Client: The target is a glyoxalase from an Anaerolineae bacterium: MFISGVHHIQLTAPPGCEPDARAFYIGLLGLDEIPKPRSLQDRGGVWFRTGNCDLHISPRENDTPPGTNWHVALRVKNAEALRRKLQEAGARIDPAPEIPGWKRFFGYDPFGNKLEFLEIA

My starting nanobody, numbered sequentially along the chain, is: QVQLAETGGGLVQPGGARTLSCAASESLIFFYKVGWYRQAPGKPRELVAEIKRADRTKYGDSLKGRFTISRDNAANTVNLQMNNLAPEDTALYYCNAVRSFRGGEEDYWGQGTQVTVSS

Co-folded model of the target and the binder:
Amino acid sequence: MFISGVHHIQLTAPPGCEPDARAFYIGLLGLDEIPKPRSLQDRGGVWFRTGNCDLHISPRENDTPPGTNWHVALRVKNAEALRRKLQEAGARIDPAPEIPGWKRFFGYDPFGNKLEFLEIA
Amino acid sequence: QVQLAETGGGLVQPGGARTLSCAASESLIFFYKVGWYRQAPGKPRELVAEIKRADRTKYGDSLKGRFTISRDNAANTVNLQMNNLAPEDTALYYCNAVRSFRGGEEDYWGQGTQVTVSS
């Protein structure tokens, strides 16, 4: 078949976002940064590994937050521990509607991108 | 909740310099905008300097060049370097932080630190 999977997800942020992106995605979420291809070094931004799919934070002029329900969902090994860590750091946390067997919540990165964090037993 | 604590105020001679610092109780990366305002007696509060994500700055009229705002995410502080101070710079200086979310903004303010330029 033609589609074999999702390769990466791109989120946007204001130009110069890289320090704040690293503070959140590395410092709070514990992701690893991955190098950008040499051909893209001049474009800004920072890339992270999330397992089998990469996450790109890409700078854009006049960046605005996405619409109300657009979000990326990330698998988490201990959702409650991450929720507390993010809340203590000052991240906005929203509850998520119950799905049996799932521990989940919504959070926002420094740029207003909505993220779902979920742990499935 | 969010607490902002200003330091660095005091008495300064004309032509002098001073750095104000604002310490935040939560990580600065979650504030859309942080900055400094000032209010002299009998005058409205006015913008001195603000800094947004990506270090995008804005200054009050005629202050650019004399005043420089910066932030230090590791120290969790917002700093205002003030040079060539004059008596008209005498005011109570307030730290401000703004958190943005869907449908609105939340403003947080410090108690202020007094800067007095004497002759």

Consultant: Every structure and outcome here is a prediction, with no measured affinity behind it.

Client: What does I29→D/F30→S/R56→F do to the nanobody?

Consultant: It ranks worse than the start. The first two edits make CDR1 more polar, and the third removes a charge from CDR2. Neither design settles into a reliable pose, so contacts cannot explain the difference.

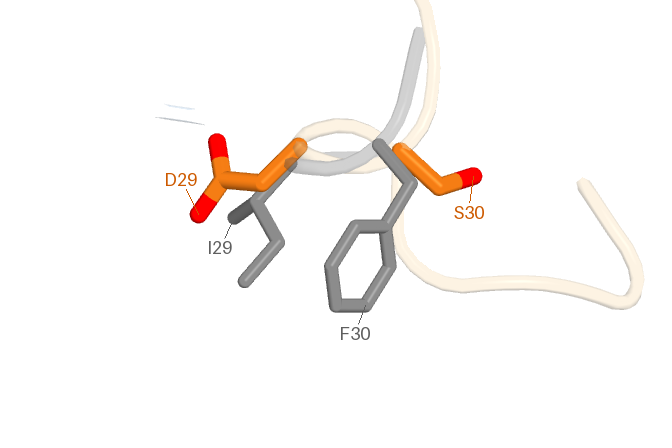
Binder edits I29→D/F30→S, with old side chains gray and new ones orange; target residues, blue in other close-ups, are too distant to appear. Dashes in these pictures mark polar contacts in a single prediction; only those that persist from model to model count as bonds in the text.

Client: And F30→I/R53→F/R56→F?

Consultant: This also ranks worse. CDR1 loses a ring and two CDR2 arginines become aromatic, but the placement remains too uncertain to interpret. The start stays the parent, the design each candidate must beat.

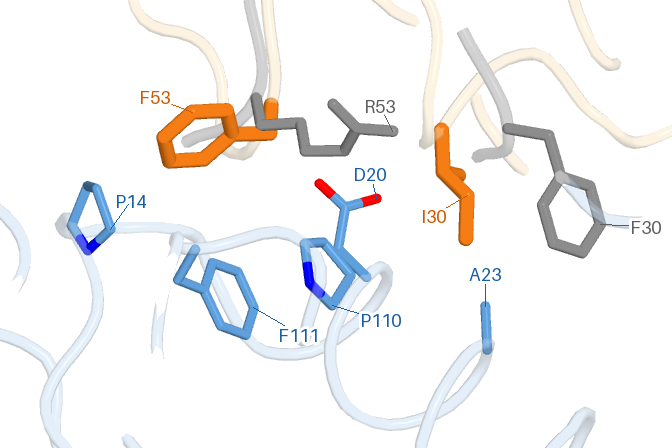
F30→I/R53→F near target D20, P110 and F111.

Client: What about E26→K/R56→T/S100→Y?

Consultant: That is predicted to boost binding greatly, and a well-defined pose appears. In CDR1, K26 hydrogen-bonds to the backbone of target E88 and rests against A89 and G90. Lysine plausibly suits this helix end, where exposed carbonyls favor positive charge. In CDR3, Y100 lies along the target's D63, T64 and P65, hydrogen-bonding to the D63 backbone. T56 makes no lasting contact. No edit can take sole credit, and all three enter the new parent.

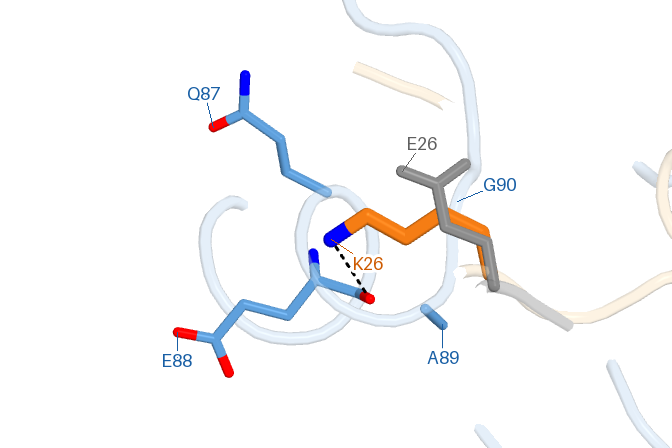
E26→K beside target E88, A89 and G90.

Client: From that parent, how does I29→V/R102→Q/Y108→F fare?

Consultant: The modelled interface deteriorates. Binder I29 touches target D20, A23, F24 and P110, while the smaller valine keeps only D20. Q102 gives up a salt bridge to target D94 and instead hydrogen-bonds to the backbone around G67 to W70. Binder position 108, in CDR3, loses only a glancing contact. The new bonds apparently do not repay the lost packing and charge pairing.

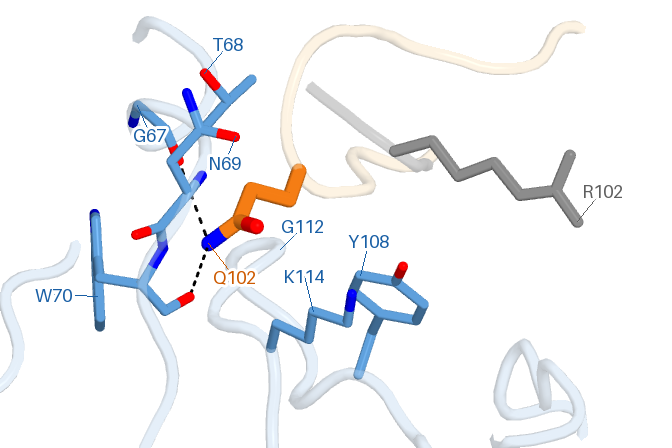
R102→Q with target G67, T68, N69 and W70.

Client: Suppose CDR3 takes R99→Q/F101→E/G103→H?

Consultant: It ranks far worse, with no dependable pose. In the parent, R99 hydrogen-bonds to the backbone of target G90, F101 packs against target R92, D94 and Y108, and G103 only grazes the target. Replacing that ring with an acid beside D94 may be costly, though the edits cannot be separated.

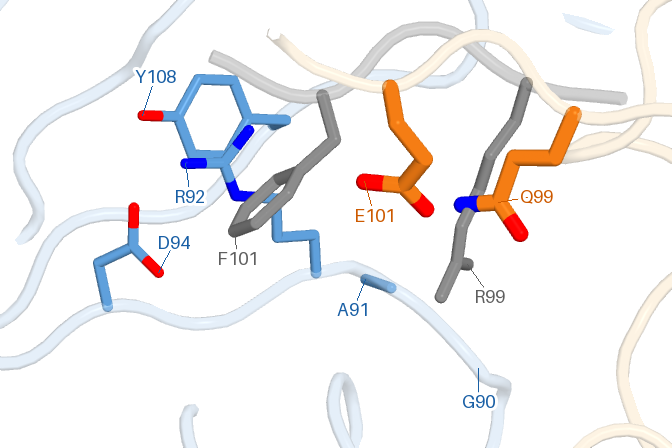
R99→Q/F101→E near target G90, R92, D94 and Y108.

Client: What about E106→D alone?

Consultant: It is predicted to diminish binding. E106, in CDR3, forms a salt bridge with target R92. Aspartate keeps the charge but is one carbon shorter and makes no steady contact, so reach seems to matter. Binder F101 also slips off target D94, and a new bridge from framework R71 to target D20 does not make up the difference.

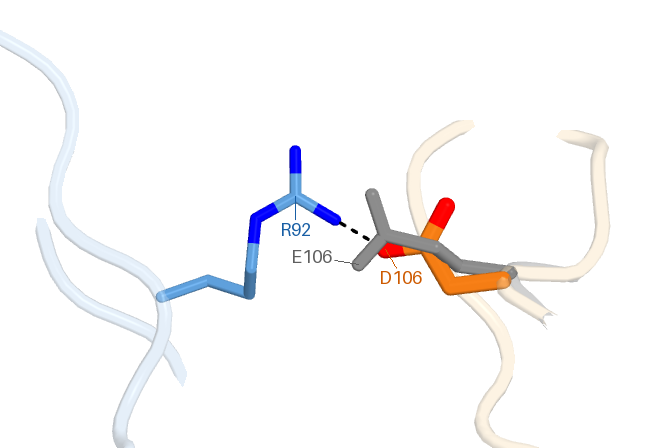
E106→D beside target R92.

Client: And R53→K/R102→N/G103→R?

Consultant: The modelled interface deteriorates sharply. In CDR2, K53 keeps the salt bridge to target D20 but loses arginine's hydrogen bond to the P110 backbone. N102 drops the bridge to target D94, while R103 gains a bond to the G67 backbone. Binder Y100 and F101 lose contacts too, suggesting that CDR3 shifts out of place.

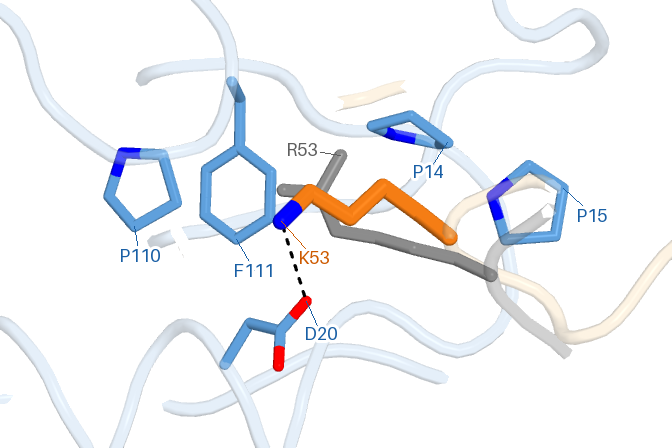
R53→K with target D20, P110 and F111.

Client: How does K26→L/F30→M/Y108→W do?

Consultant: It ranks much worse and loses the defined pose. The parent's F30 sits in a hydrophobic patch formed by target F24, L28, A89, G90, A91 and P110. Flexible methionine may fill it less well, and leucine cannot supply K26's side-chain hydrogen bond. Binder Y108 only brushes target R92, so tryptophan's role is unclear.

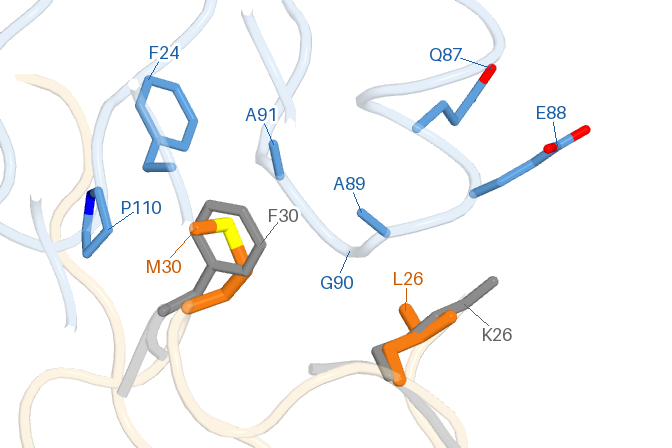
K26→L/F30→M near target F24, E88, A89 and P110.

Client: What if it is K26→N/F30→S/R102→Y?

Consultant: Those edits are predicted to diminish binding heavily, leaving no credible pose. Serine is too small and polar to cover F30's patch, and the positive charges facing target E88 and D94 both disappear. Any of these could contribute.

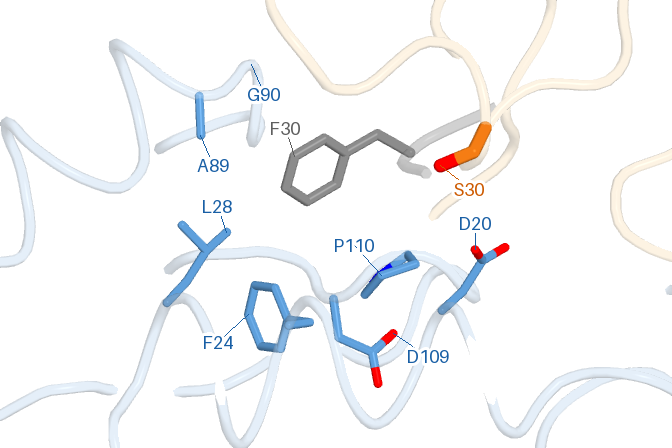
F30→S overlaid on the parent's pose, near target F24, L28 and P110.

Client: And F101→Y by itself?

Consultant: The modelled interface improves. The ring still packs against target R92, D94 and Y108, and the residue now hydrogen-bonds to R92 and D94. The added hydroxyl is the only change, and it appears to suit this charged surface without sacrificing packing. This candidate becomes the parent.

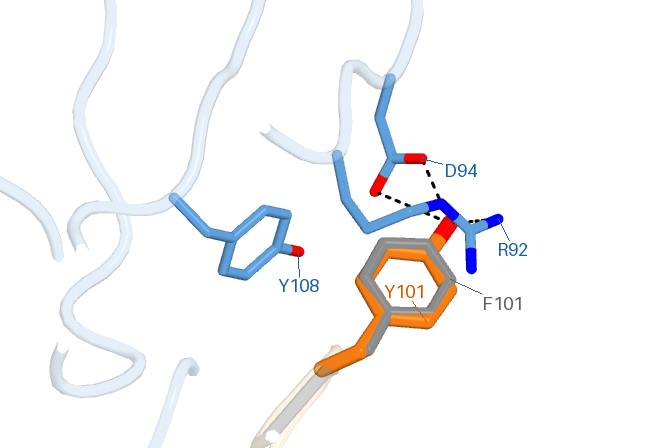
F101→Y with target R92, D94 and Y108.

Client: What happens with I29→F/Y100→P/Y101→V?

Consultant: It ranks far worse, and its placement becomes uncertain. CDR3 loses the ring lying against target P65 and F111 and the ring engaging R92 and D94. Proline also restricts the loop, and phenylalanine may crowd I29's place on the target helix.

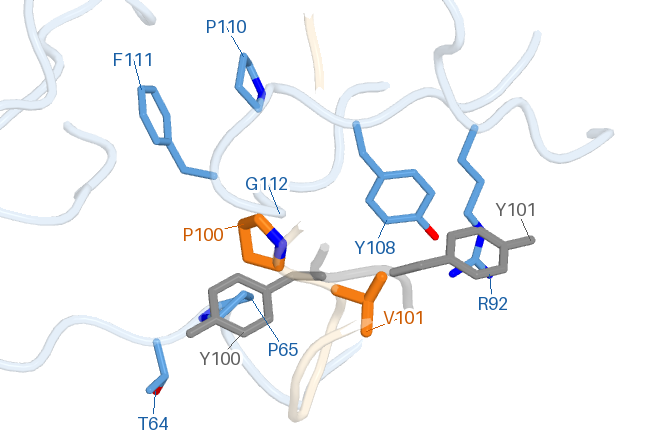
Y100→P/Y101→V near target P65, R92, Y108 and F111.

Client: How about K26→S/R99→W/Y101→R?

Consultant: The modelled interface deteriorates badly, although a pose survives. S26 loses the bond to target E88. W99 still touches target R92 and removes a like-charge pairing, but forfeits the G90 backbone bond. R101 replaces tyrosine's packing and hydrogen bonds with a positive charge beside R92, which is probably repulsive. The salt bridges from binder R102 and E106 vanish too.

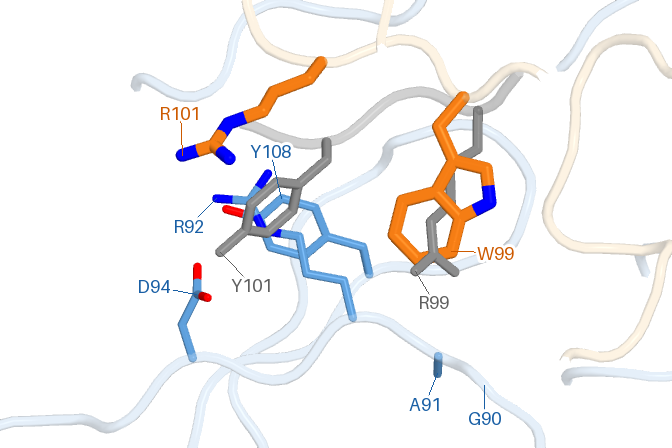
R99→W/Y101→R with target G90, R92 and D94.

Client: And K26→V/I29→K/F30→L, all in CDR1?

Consultant: The set is predicted to diminish binding greatly, and no clear pose remains. Valine cannot reproduce lysine's bond to target E88, K29 brings charge to a largely nonpolar contact at A23 and F24, and L30 lacks the broad ring. The losses may compound.

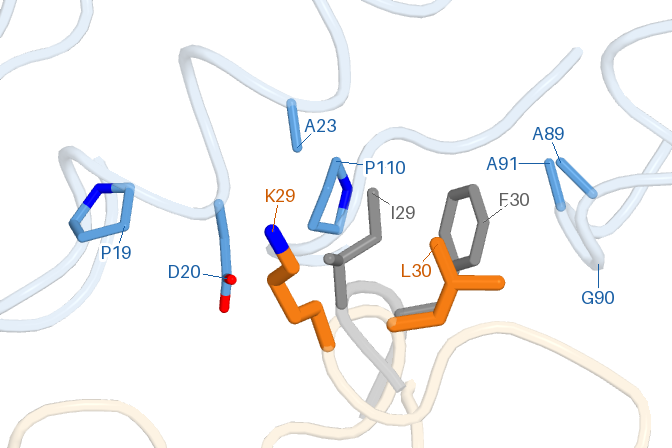
I29→K/F30→L overlaid on the parent's pose, near target D20, A23 and P110.

Client: What about K26→D/F30→L/Y108→S?

Consultant: It ranks far worse, again without a trustworthy pose. Aspartate puts negative charge where lysine meets the E88 carbonyl on the target, and leucine shrinks the hydrophobic contact. Those seem likelier causes than losing binder Y108's marginal touch.

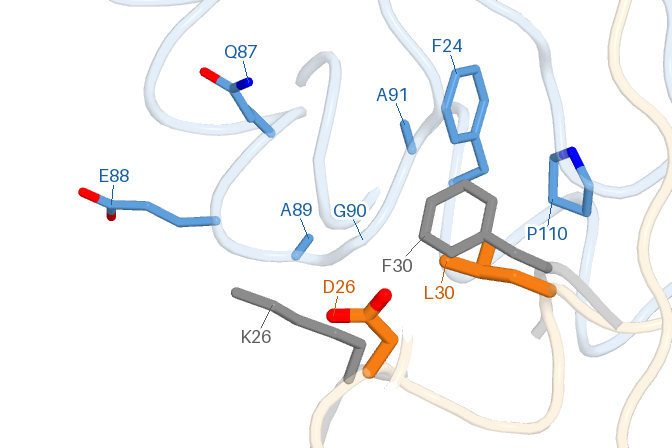
K26→D/F30→L near target F24, E88, A89 and P110.

Client: And K26→E/A54→G/Y101→F?

Consultant: The modelled interface deteriorates severely, and the pose is unresolved. In CDR2, A54 only skims target P15 and G16. F101 gives up tyrosine's hydrogen bonds, but an earlier parent holds its pose with phenylalanine there. That makes the charge reversal at 26 my main suspect, though it is not isolated.

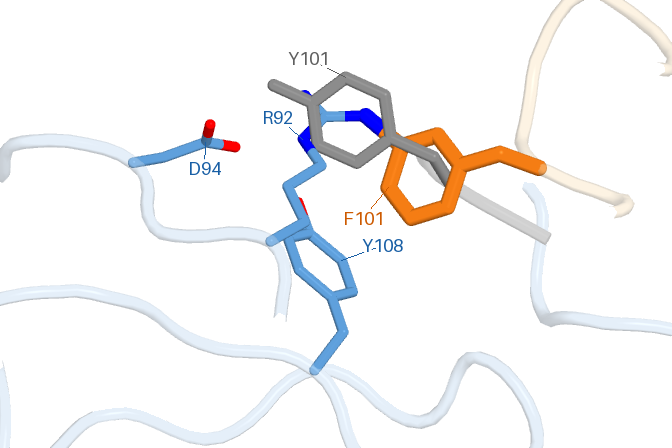
Y101→F beside target R92, D94 and Y108.

Client: What does R53→Y/A54→G/T56→R do in CDR2?

Consultant: It is predicted to boost binding. Y53 gives up the salt bridge to target D20 but keeps its packing on D20, P110 and F111 and the P110 backbone bond, and adds P14. G54 forms a backbone-to-backbone hydrogen bond with target G16, perhaps because glycine allows a closer approach. Unlike threonine, R56 reaches the target, packing against P15 and pairing with D63.

Elsewhere, binder F30 gains contact with target L28 and Y100 with P14, while some contacts lapse, including Y101's hydrogen bond to target R92. The three edits share the credit and pass into the new parent.

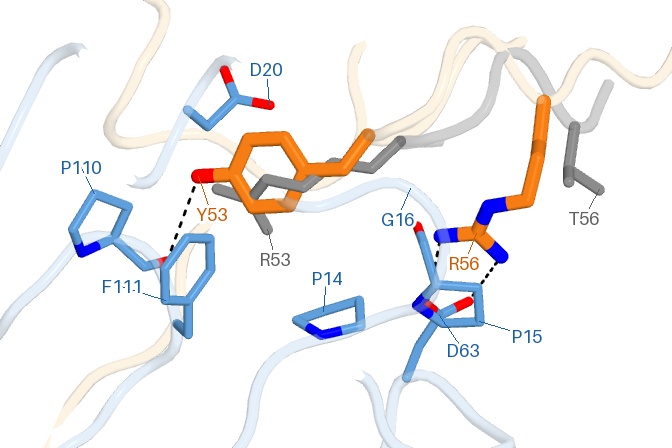
R53→Y/T56→R with target P14, P15, D20, D63 and P110.

Client: How does F30→L/Y53→S/R102→Y compare?

Consultant: It ranks much worse, with no settled pose. Both rings that pack against target P110 are replaced by smaller side chains, and tyrosine cannot form R102's salt bridge to target D94. Weakening all three CDRs together probably leaves too little support.

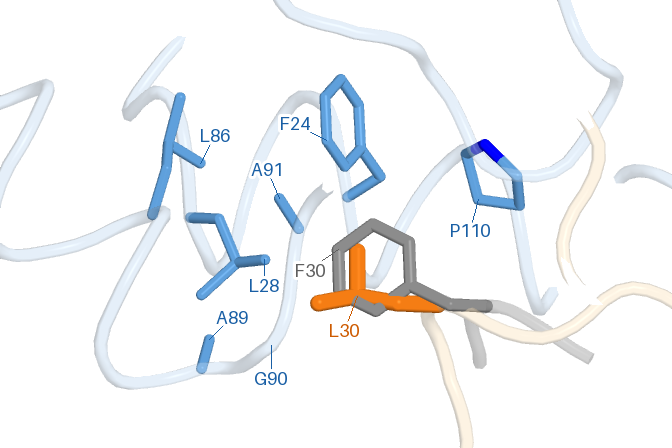
F30→L near target F24, L28, A91 and P110.

Client: And R56→W/Y101→H/E106→D?

Consultant: That is predicted to diminish binding sharply, and the pose becomes unreliable. Tryptophan cannot form the salt bridge to target D63, histidine may not reach D94 as tyrosine does, and E106→D is already unfavorable alone in an earlier parent. The parent stands.

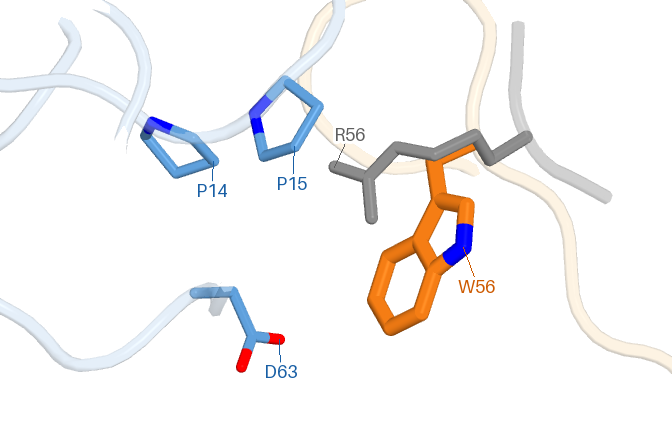
R56→W near target P14, P15 and D63.

Client: Which design comes out best overall?

Consultant: The one from the R53→Y/A54→G/T56→R candidate, which ranks far better than the start and has a confidently modelled interface. Its net edits are E26→K/R53→Y/A54→G/S100→Y/F101→Y, since position 56 returns to arginine.

Its sequence is: QVQLAETGGGLVQPGGARTLSCAASKSLIFFYKVGWYRQAPGKPRELVAEIKYGDRTKYGDSLKGRFTISRDNAANTVNLQMNNLAPEDTALYYCNAVRYYRGGEEDYWGQGTQVTVSS

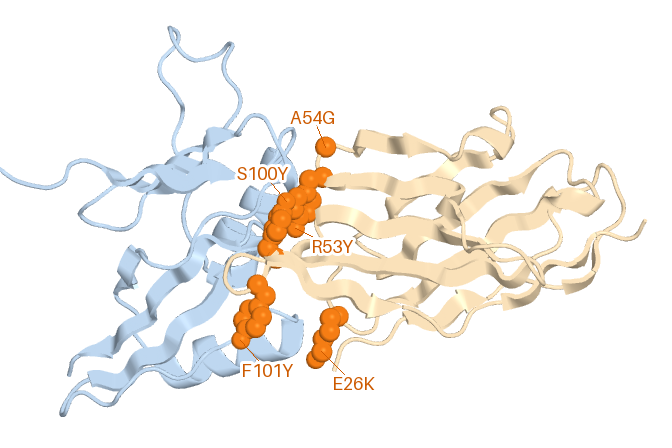
The whole final complex, target pale blue and binder pale orange, with side chains that differ from the start as orange spheres.

Client: So what does this target want from a binder?

Consultant: The predictions favor hydrophobic and aromatic packing bordered by well-placed charges. In CDR1, that means I29 against target A23 and F24, F30 in the patch between F24 and P110, and K26 at the helix end by E88. In CDR2, they favor Y53 against target P110 and F111, G54 close to G16, and R56 joining K52 in pairing with D63. Framework R71 pairs with target D20.

In CDR3, they favor R99 bonding to the backbone of target G90, Y100 across D63, P65 and F111, and Y101 over R92 and D94. Binder R102 should pair with target D94, and E106 with R92.

The evidence is cleanest for tyrosine over phenylalanine at 101 and glutamate over aspartate at 106, because other preferences come from combined edits. On that weaker basis, the predictions argue against an acid at 26, losing the rings at 30, 100 or 101, placing a positive charge at 101, and trading R102's salt bridge for backbone contacts.